Nanobody variants against a cupin-domain protein: questions and answers

The target is a cupin type-2 domain-containing protein from Pseudomonadota, and the binder is a nanobody; residues are numbered sequentially along each chain.

Target sequence: MLTEFSRPFRPIELSPETLAFFSLPALAEGLKREDEYLRSGVSAITLARDEHVTLVLVALRKGAVMREHRAPSAASVVVLSGRVDFTGGDGASATLEPGSLACFSADVAHAVEAREDAVYLVNIGGRSRPSAAAPADSTPQ

Starting binder sequence: QVQLQESGGGLVQPGGSLRLSCAASGTDFGRNWVGWYRQAPGKERELVASIVAGLLAWYAESVEGRFTISRDNVKNTLYLQMNSLKPEDTAMYYCRDIDLGSWGQGTQVTVSS

In silico complex, binder last:
């Protein structure tokens, strides 16, 4: 049974007894109908997670910018529709089209800008050991 | 039963700074889509800043470069650092777990001479 878009949506907690199935195109259409998307140009839904992974679907309206932020753990971004400019650490950048993938480790600064209305899936891995303290504290562990 | 509690609002002069906090229980702020909204008198409530699963932050154009959203996963707390405050930032500020649709009670920010 495919999970339907709704609010409130409690992210599915994965376990050995849990299988979760999604239609990403159907969920993306739900995101594009939300006030947040219509007013701000950004809408997202946290689909599923466990201690090792978190899956998030993001919809951006053309011109929307997700500001540079350091990844909490290793992550990947795959574009499902539209085009985004992805900028990573060291200023490396690419325009990602549907089917394109960006991968990066924890603490890599990155930003996303929608060149057109776009949808992408984010897979965030389990926690890595950061060189600085994990909370806001910059002291090494 | 999600509970969200804001604090840190107050009266501040133009150009000043405030740091809002939102303590949460019954949800995982570190991994949900969470954000700050505000509502000025006579206006609709608007999203000011949000963070998706601790990965990417979004800011409304009106606060870009002045406000910073952040979180503390150990305390399950969301923050909004507001710098260079202007009278038009005067509003009730609300924390929200956007995935769950849950709202805090709000904290008033007033920017006045």
């Amino acid at each position: 049974m495919l999970t339907e878009f709704s609010r409130p949506f409690r992210p599915i907690e994965l376990s050995p007894e849990t299988l979760a199935f999604f239609s990403l195109p159907a969920l993306a259409e739900g995101l594009k109908r939300e006030d947040e998307y219509l007013r701000s140009g950004v809408s997202a839904i946290t689909l599923a997670r466990d201690e090792h992974v978190t899956l998030v679907l993001v919809a951006l309206r053309k011109g929307a910018v997700m500001r540079e932020h350091r990844a909490p753990s290793a992550a990947s971004v795959v574009v499902l529709s539209g085009r985004v400019d992805f900028t990573g650490g060291d200023g490396a950048s690419a325009t990602l089209e549907p089917g394109s993938l960006a991968c990066f480790s924890a603490d890599v600064a990155h930003a996303v800008e929608a060149r057109e209305d776009a949808v992408y899936l984010v897979n965030i891995g389990g926690r890595s050991r950061p060189s600085a303290a994990a909370p806001a504290d910059s002291t090494p562990q | 039963q999600v509970q969200l509690q804001e604090s840190g609002g107050g009266l501040v002069q133009p150009g000043g700074s405030l740091r809002l906090s939102c303590a949460a229980s019954g949800t995982d702020f570190g991994r949900n889509w969470v954000g700050w909204y505000r509502q000025a008198p006579g206006k609709e409530r608007e999203l000011v800043a949000s963070i998706v699963a601790g990965l990417l932050a979004w800011y409304a154009e009106s606060v870009e470069g002045r406000f910073t959203i952040s979180r503390d996963n150990v305390k399950n707390t969301l923050y909004l650092q507001m710098n260079s405050l202007k009278p038009e930032d005067t509003a009730m500020y609300y924390c929200r777990d956007i995935d769950l649709g849950s709202w805090g009670q709000g904290t008033q920010v007033t920017v006045s001479s």

Both the structures and the effects on binding described here are computed, and no experiment has yet tested them.

In what direction, if any, would G26→K together with G54→L, both made on the starting binder, move binding to the target? Downward, by prediction, so the start remains the best design so far. Binder G26, in the first binding loop (CDR1), has no lasting contact with the target, and K26 finds none either. G54, in the second loop (CDR2), only grazes target R70 and P72, and the larger L54 adds no more than a light touch on H69. Meanwhile binder D99 loses its packing on target T46 and a hydrogen bond to that residue's backbone. That loss may explain the drop, but the pair doesn't show which swap is responsible.

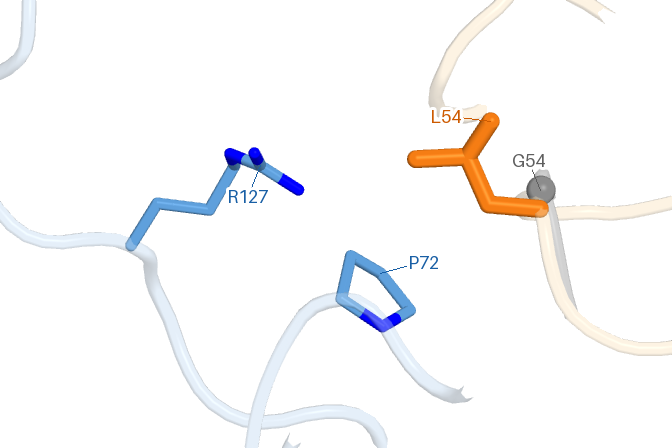
G54→L beside target residues P72 and R127, with the old side chain in gray, the new one in orange and the target in blue. Here and below, any dashes link polar atoms that lie close in one sampled model; the text follows the consensus of the predictions, so the two can differ.

Kindly let me know what you would expect Y59→R plus D99→A to do to the strength of binding, if anything. Probably weaken it, according to the model, and the start stays in place. Y59, just after CDR2, lightly touches target R67; R59 brings a second positive charge close to that arginine. D99, in the third loop (CDR3), begins with a salt bridge to target R7, hydrogen bonds to F9 and T46, and packing on T46. A99 keeps only the backbone-to-backbone bond with F9. Alanine has no charge to offer R7, which likely matters, though the new arginine may contribute too.

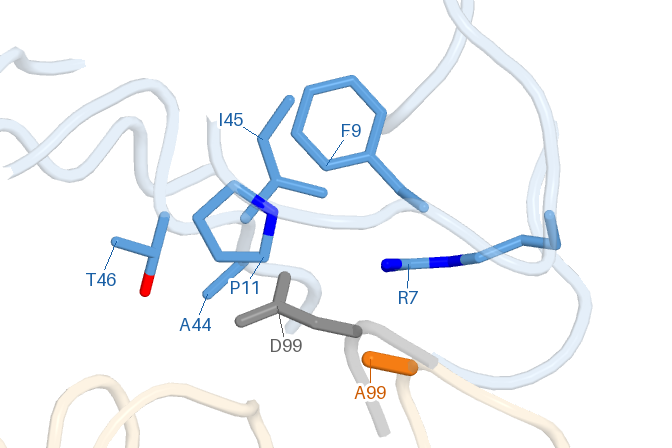
D99→A, shown with target residues R7, F9, P11, A44, I45 and T46.

Tell me plainly whether D99→N, made alone on the starting binder, helps or harms the binder's binding. It harms it, the prediction says, and the start is kept. N99 still has plenty to do: it holds the backbone bond with target F9, its side chain hydrogen-bonds to the backbones of F9 and T46, and it packs on I45 and T46. What disappears is the salt bridge to R7. Asparagine is nearly the same size as aspartate but carries no charge, so the missing charge is the likeliest reason.

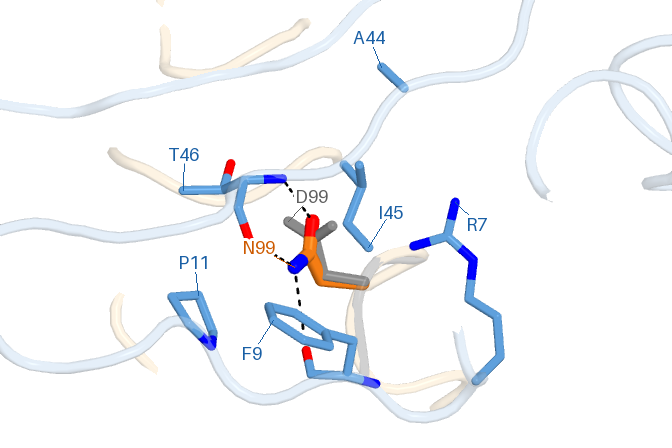
D99→N, shown with target residues R7, F9, P11, A44, I45 and T46.

With G30→Y in CDR1 and W58→H in CDR2, does the binder's predicted hold on the target help or hurt? It helps: binding is predicted to be stronger, and this variant becomes the best design so far. G30 has no steady contact, while Y30 grazes target R127. W58 packs on target S40, V42 and M66; H58 keeps all of that and adds a side-chain hydrogen bond to the backbone of S40. Binder L55 also gains a backbone bond with H69. Histidine's ability to pack and hydrogen-bond at once may suit this spot, but the two swaps arrive together and share the credit.

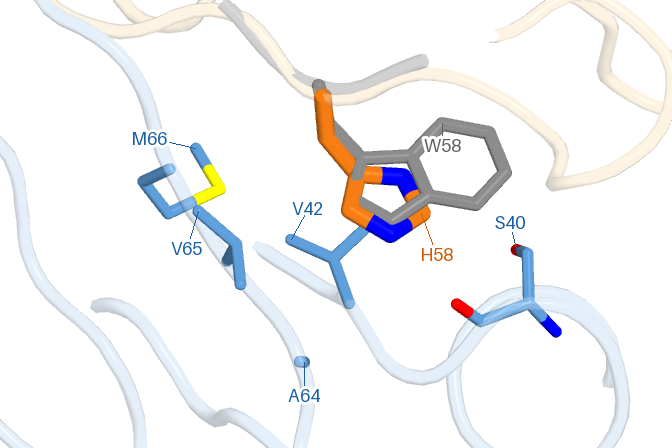
W58→H, shown with target residues S40, V42, A64, V65 and M66.

Can you please tell me, is the W33→K, A53→W variant better, worse, or the same as the best design so far for binding the target? Much worse, by prediction, so Y30 and H58 carry on without it. W33, in CDR1, packs on target E36, V42, S43 and A44. A53, in CDR2, just brushes V56 and I124. With both swaps made, the model finds no dependable way to dock the binder, so there are no new contacts to read. Trading a broad aromatic ring for a charged chain, and a tiny side chain for a very bulky one, could each be disruptive; the pair can't say which is.

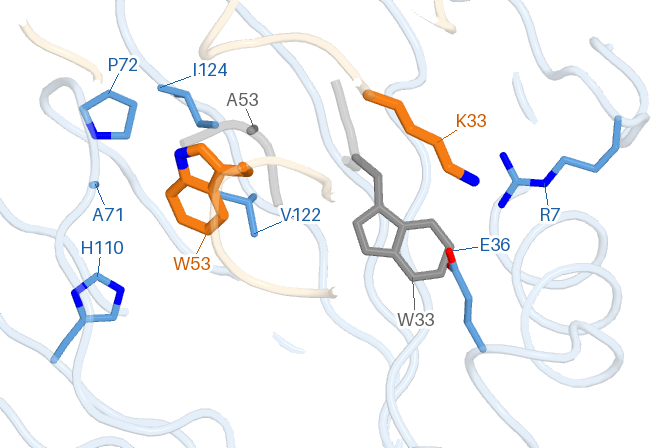
W33→K and A53→W, shown with target residues R7, E36, A71, P72, H110, V122 and I124.

True or false: D99→N, now made on the binder with Y30 and H58, would cost it some of its binding to the target. True, and the predicted loss is large; D99 stays. Before the swap, D99 has the same contacts as in the starting binder: the salt bridge to target R7, the bonds to F9 and T46, and the packing on T46. Afterward, the docking itself becomes unreliable, so individual contacts can't be compared. Loss of the negative charge facing R7 again fits the result.

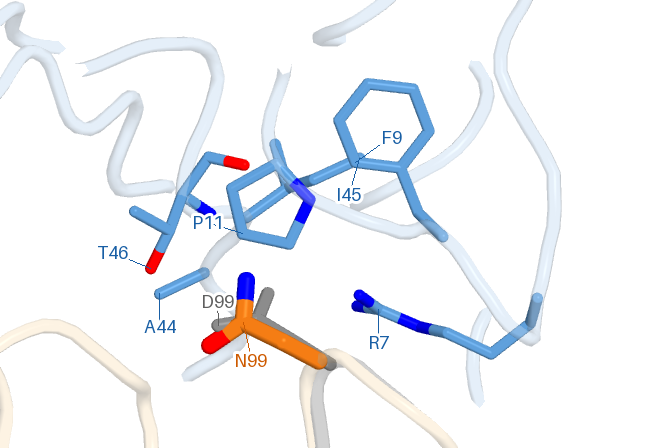
D99→N laid onto the earlier design's pose, with target residues R7, F9, P11, A44, I45 and T46.

In what direction, if any, would N32→Y move binding to the target? Downward, the model predicts, and N32 is retained. This CDR1 residue hydrogen-bonds to target R49. Y32 keeps that bond and also packs on P11 and R49, so locally it seems to gain. The losses lie in CDR2, where binder V52 no longer packs on M66 and L55 gives up its backbone bond with H69. Perhaps the bulkier ring upsets its neighbors, but the contacts don't prove it.

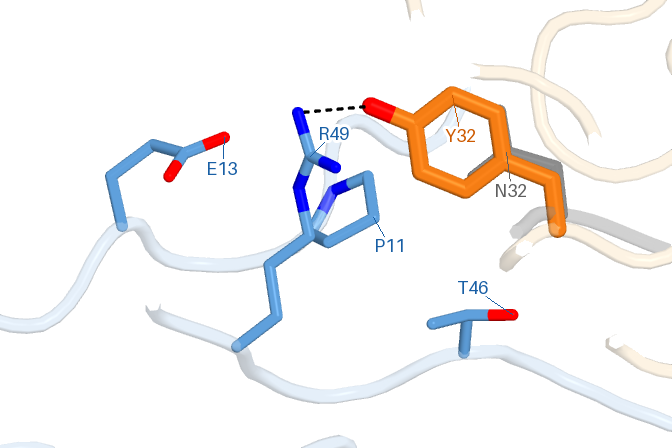
N32→Y, shown with target residues P11, E13, T46 and R49.

Kindly let me know what you would expect D28→E with R31→N to do to the strength of binding, if anything. Probably weaken it, by prediction, so neither is kept. Both residues sit in CDR1. D28 grazes target R49, and the longer E28 reaches a salt bridge with R129. R31 sits uncomfortably near the like charges of R49 and R127, yet it packs on R49 and hydrogen-bonds to T54 and the backbone of D50. N31 manages only light touches, and L55 loses its backbone bond with H69. Asparagine's shorter reach is a plausible cause, but the swaps aren't separated.

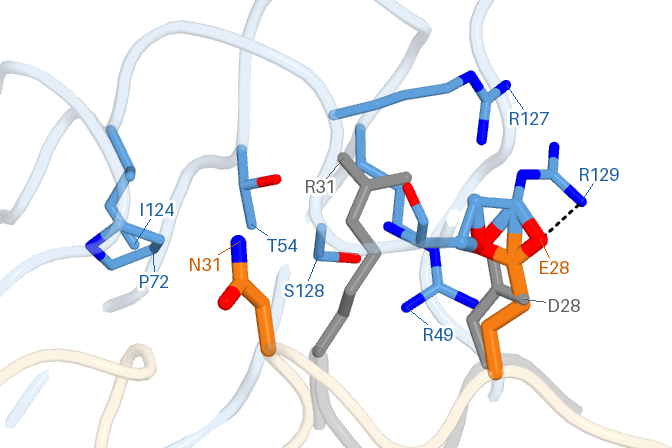
R31→N and D28→E, shown with target residues R49, T54, P72, I124, R127, S128 and R129.

Tell me plainly whether F29→E helps or harms the binder's binding. It helps, in the model's estimate, and E29 joins the best design so far. The contacts at this CDR1 position don't explain why, since neither F29 nor E29 has a steady one. Instead, the whole binder shifts on the target. Y37 now packs on target E36, L47 on S40 and L55 on P72, while R31 moves away from R49, giving up its packing there, its bond to D50 and the clash of like charges. An acidic residue may simply be more at ease near this arginine-rich surface.

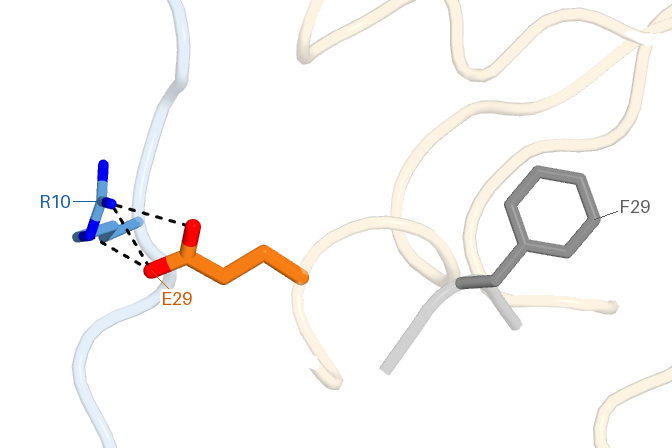
F29→E, with the old binder laid onto the new pose and target residue R10 drawn.

In this shifted pose, does D99→N help or hurt? It hurts, and the predicted loss is large, so D99 remains. The aspartate still forms its salt bridge with target R7, and it now packs on P8 and hydrogen-bonds to the backbone of F9. With N99, the model can't place the binder with any assurance. The surroundings have changed but the arginine partner hasn't, which again points to charge as the likely reason.

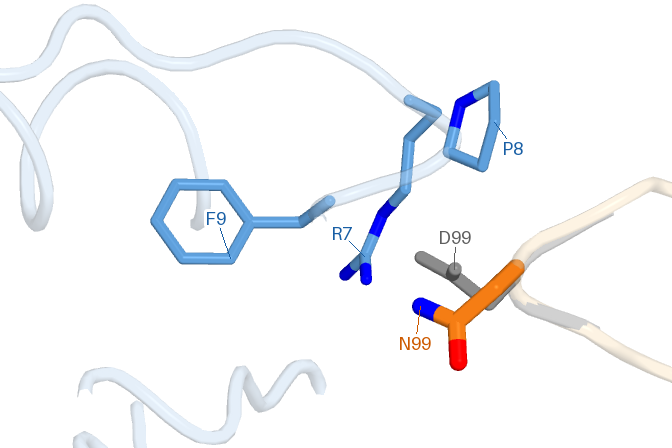
D99→N laid onto the earlier design's pose, with target residues R7, P8 and F9.

Can you please tell me, is the A53→F variant better, worse, or the same as the best design so far for binding the target? Worse, by prediction, and A53 is kept. The small CDR2 alanine skims target T46, T54 and V56. F53 packs on T54, and the binder shifts again. Binder A57 now packs on H69, and the backbone of binder I69 hydrogen-bonds to that same target residue. These are gains on paper, so the listed contacts don't account for the drop; the ring may be too large to fit without moving the binder.

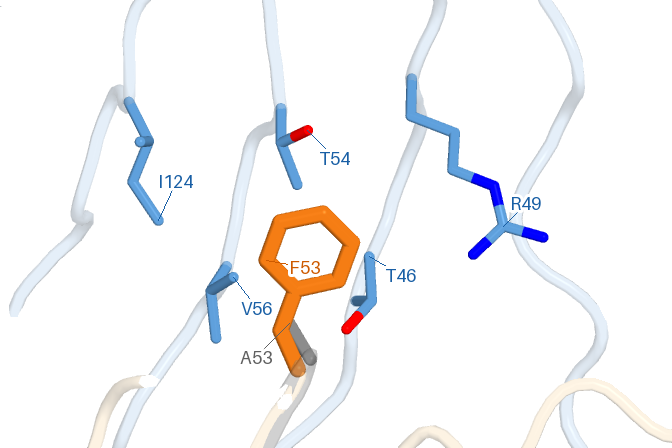
A53→F, shown with target residues T46, R49, T54, V56 and I124.

True or false: L55→E combined with D99→N would cost the binder some of its binding to the target. True, and a great deal of it, the model predicts; both original residues stay. L55, in CDR2, packs on target P72, and D99 pairs with R7 as before. No trustworthy docking emerges for the variant. Since D99→N alone has the same effect on this same binder, it could account for the whole loss, and nothing firm can be said about E55.

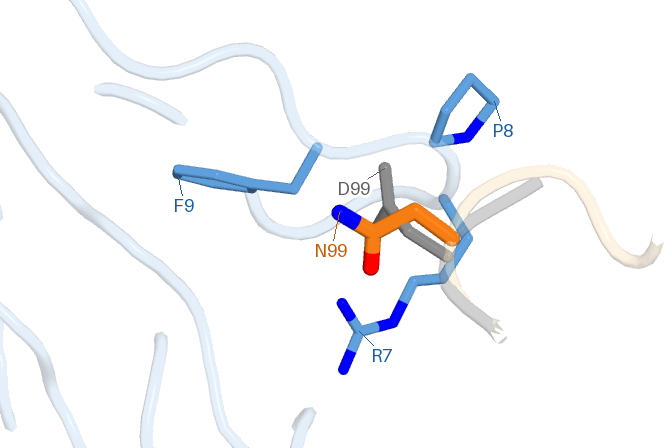
D99→N laid onto the earlier design's pose, with target residues R7, P8 and F9.

In what direction, if any, would D28→S and N32→D together move binding to the target? Upward, by prediction, and both are carried forward. In CDR1, neither D28 nor S28 has a lasting contact. N32 packs on target P11 and hydrogen-bonds to R49; D32 keeps the packing but bonds to T46 instead. Binder V52 also gains packing on V56. A small acidic side chain appears to suit position 32, though D28→S came with it and may share the credit.

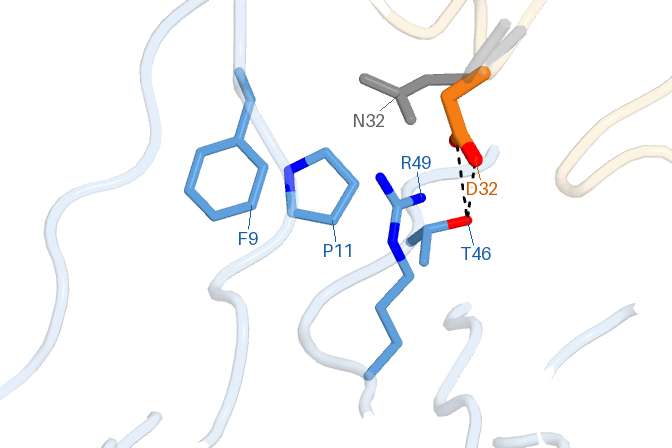
N32→D, shown with target residues F9, P11, T46 and R49.

Kindly let me know what you would expect D32→F plus L56→P to do to the strength of binding, if anything. Probably weaken it greatly, in the model's view, so D32 and L56 stay. D32 packs on target P11 and bonds to T46, while L56, in CDR2, packs on V56, M66, E68 and V122. The variant has no docking the model can stand behind. Proline's rigidity may disturb the loop, and phenylalanine can't replace the aspartate's hydrogen bond, but the two effects are tangled.

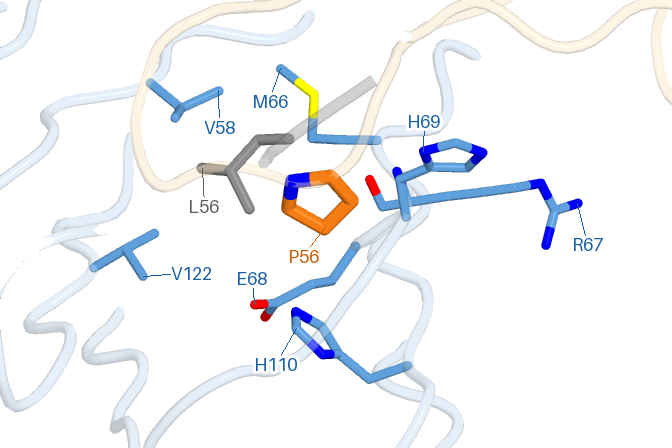
L56→P laid onto the earlier design's pose, with target residues V58, M66, R67, E68, H69, H110 and V122.

Tell me plainly whether Y30→T helps or harms the binder's binding. Neither, really, as far as the prediction can tell, and Y30 is retained. Both side chains pack on target R49. With T30 in CDR1, D32 gains a salt bridge with R49 and H58 a hydrogen bond to the backbone of S40, yet no net benefit is predicted. The large ring seems dispensable here.

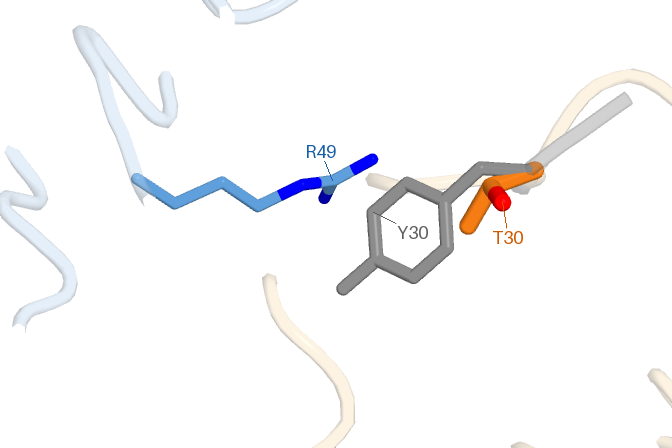
Y30→T, shown with target residue R49.

Turning to CDR2, does L55→S help or hurt? Neither: predicted binding is about level, and L55 stays. Leucine packs on target P72 and I124. Serine gives up I124 but keeps P72, packs on E68 and hydrogen-bonds to it, while D32 gains a salt bridge with R49. A polar contact may be making up for a greasy one.

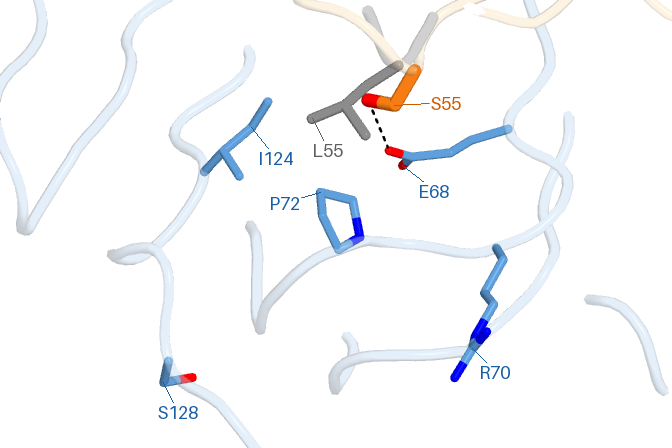
L55→S, shown with target residues E68, R70, P72, I124 and S128.

Can you please tell me, is the L56→I, D99→T variant better, worse, or the same as the best design so far for binding the target? Far worse, by prediction, so neither swap is kept. I56 still packs well, on target V56, M66, H69, V122 and I124, though it leaves E68. T99 packs on P8 but loses both the salt bridge to R7 and the bond to F9. Y37 and L47 also let go of E36 and S40, despite new packing by D32, W33 and H58. The lost charge at 99 is the likelier culprit, but the pair leaves room for doubt.

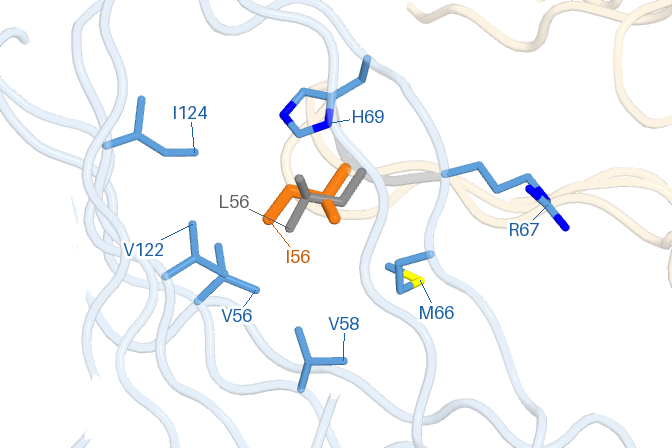
L56→I, shown with target residues V56, V58, M66, R67, H69, V122 and I124.

True or false: A57→V with L100→Y would cost the binder some of its binding to the target. False; predicted binding is retained, neither raised nor lowered, and the best design so far is unchanged. V57, in CDR2, keeps its backbone bond with target R67 and adds packing on it. L100 and Y100, in CDR3, both pack on P8. D32 gains packing on T46 while E64 loses its packing on R67, so the changes may roughly balance.

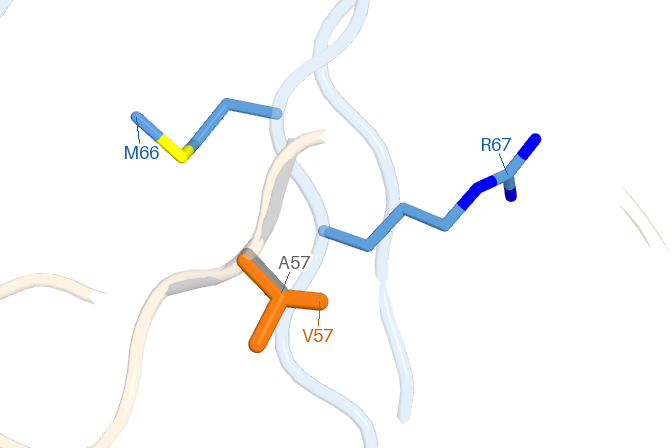
A57→V, shown with target residues M66 and R67.

The best design overall is therefore the one carrying S28, E29, Y30, D32 and H58, predicted to bind far better than the start. In its final model, E29 does form a salt bridge with target R10.

Final binder sequence: QVQLQESGGGLVQPGGSLRLSCAASGTSEYRDWVGWYRQAPGKERELVASIVAGLLAHYAESVEGRFTISRDNVKNTLYLQMNSLKPEDTAMYYCRDIDLGSWGQGTQVTVSS

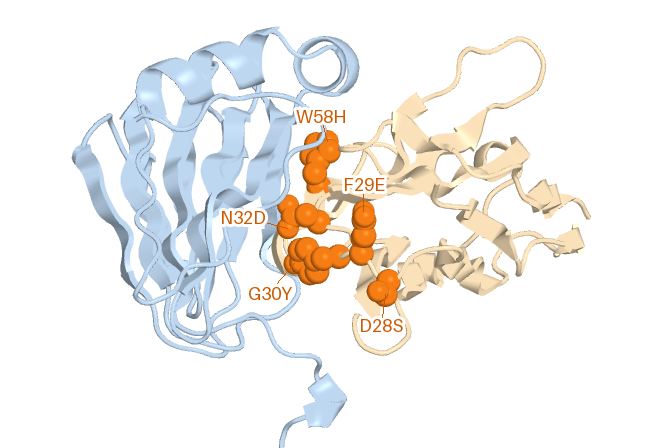
The whole final complex, with the target in pale blue, the binder in pale orange and the side chains that differ from the start as orange spheres.

What does this target want from a binder? The predictions favor, above all, a negative charge at position 99, facing target R7. Every replacement tried there (N, A and T) lowers predicted binding, and N does so even on its own. Other arginines on the target also seem to welcome acids: E29 helps alone, and D32 helps alongside S28, whereas Y32 hurts and F32 fails in a pair. The opposite pairing, binder R96 with target E36, is present in the final model but was never tested.

Greasy and aromatic side chains serve the rest of the surface. W33 covers target R7, E36 and S43, and L56 sits against V56, M66 and V122; both look worth keeping, though they were only changed in pairs. Histidine at 58 looks suitable, with the same caution. Position 53 is best left small, since F53 alone hurts. Positions 30 and 55 are forgiving, with T30 and S55 holding level, and V57 and Y100 are tolerated together. The predictions advise against removing the charge at 99, crowding position 53, or counting new contacts as proof of a better binder.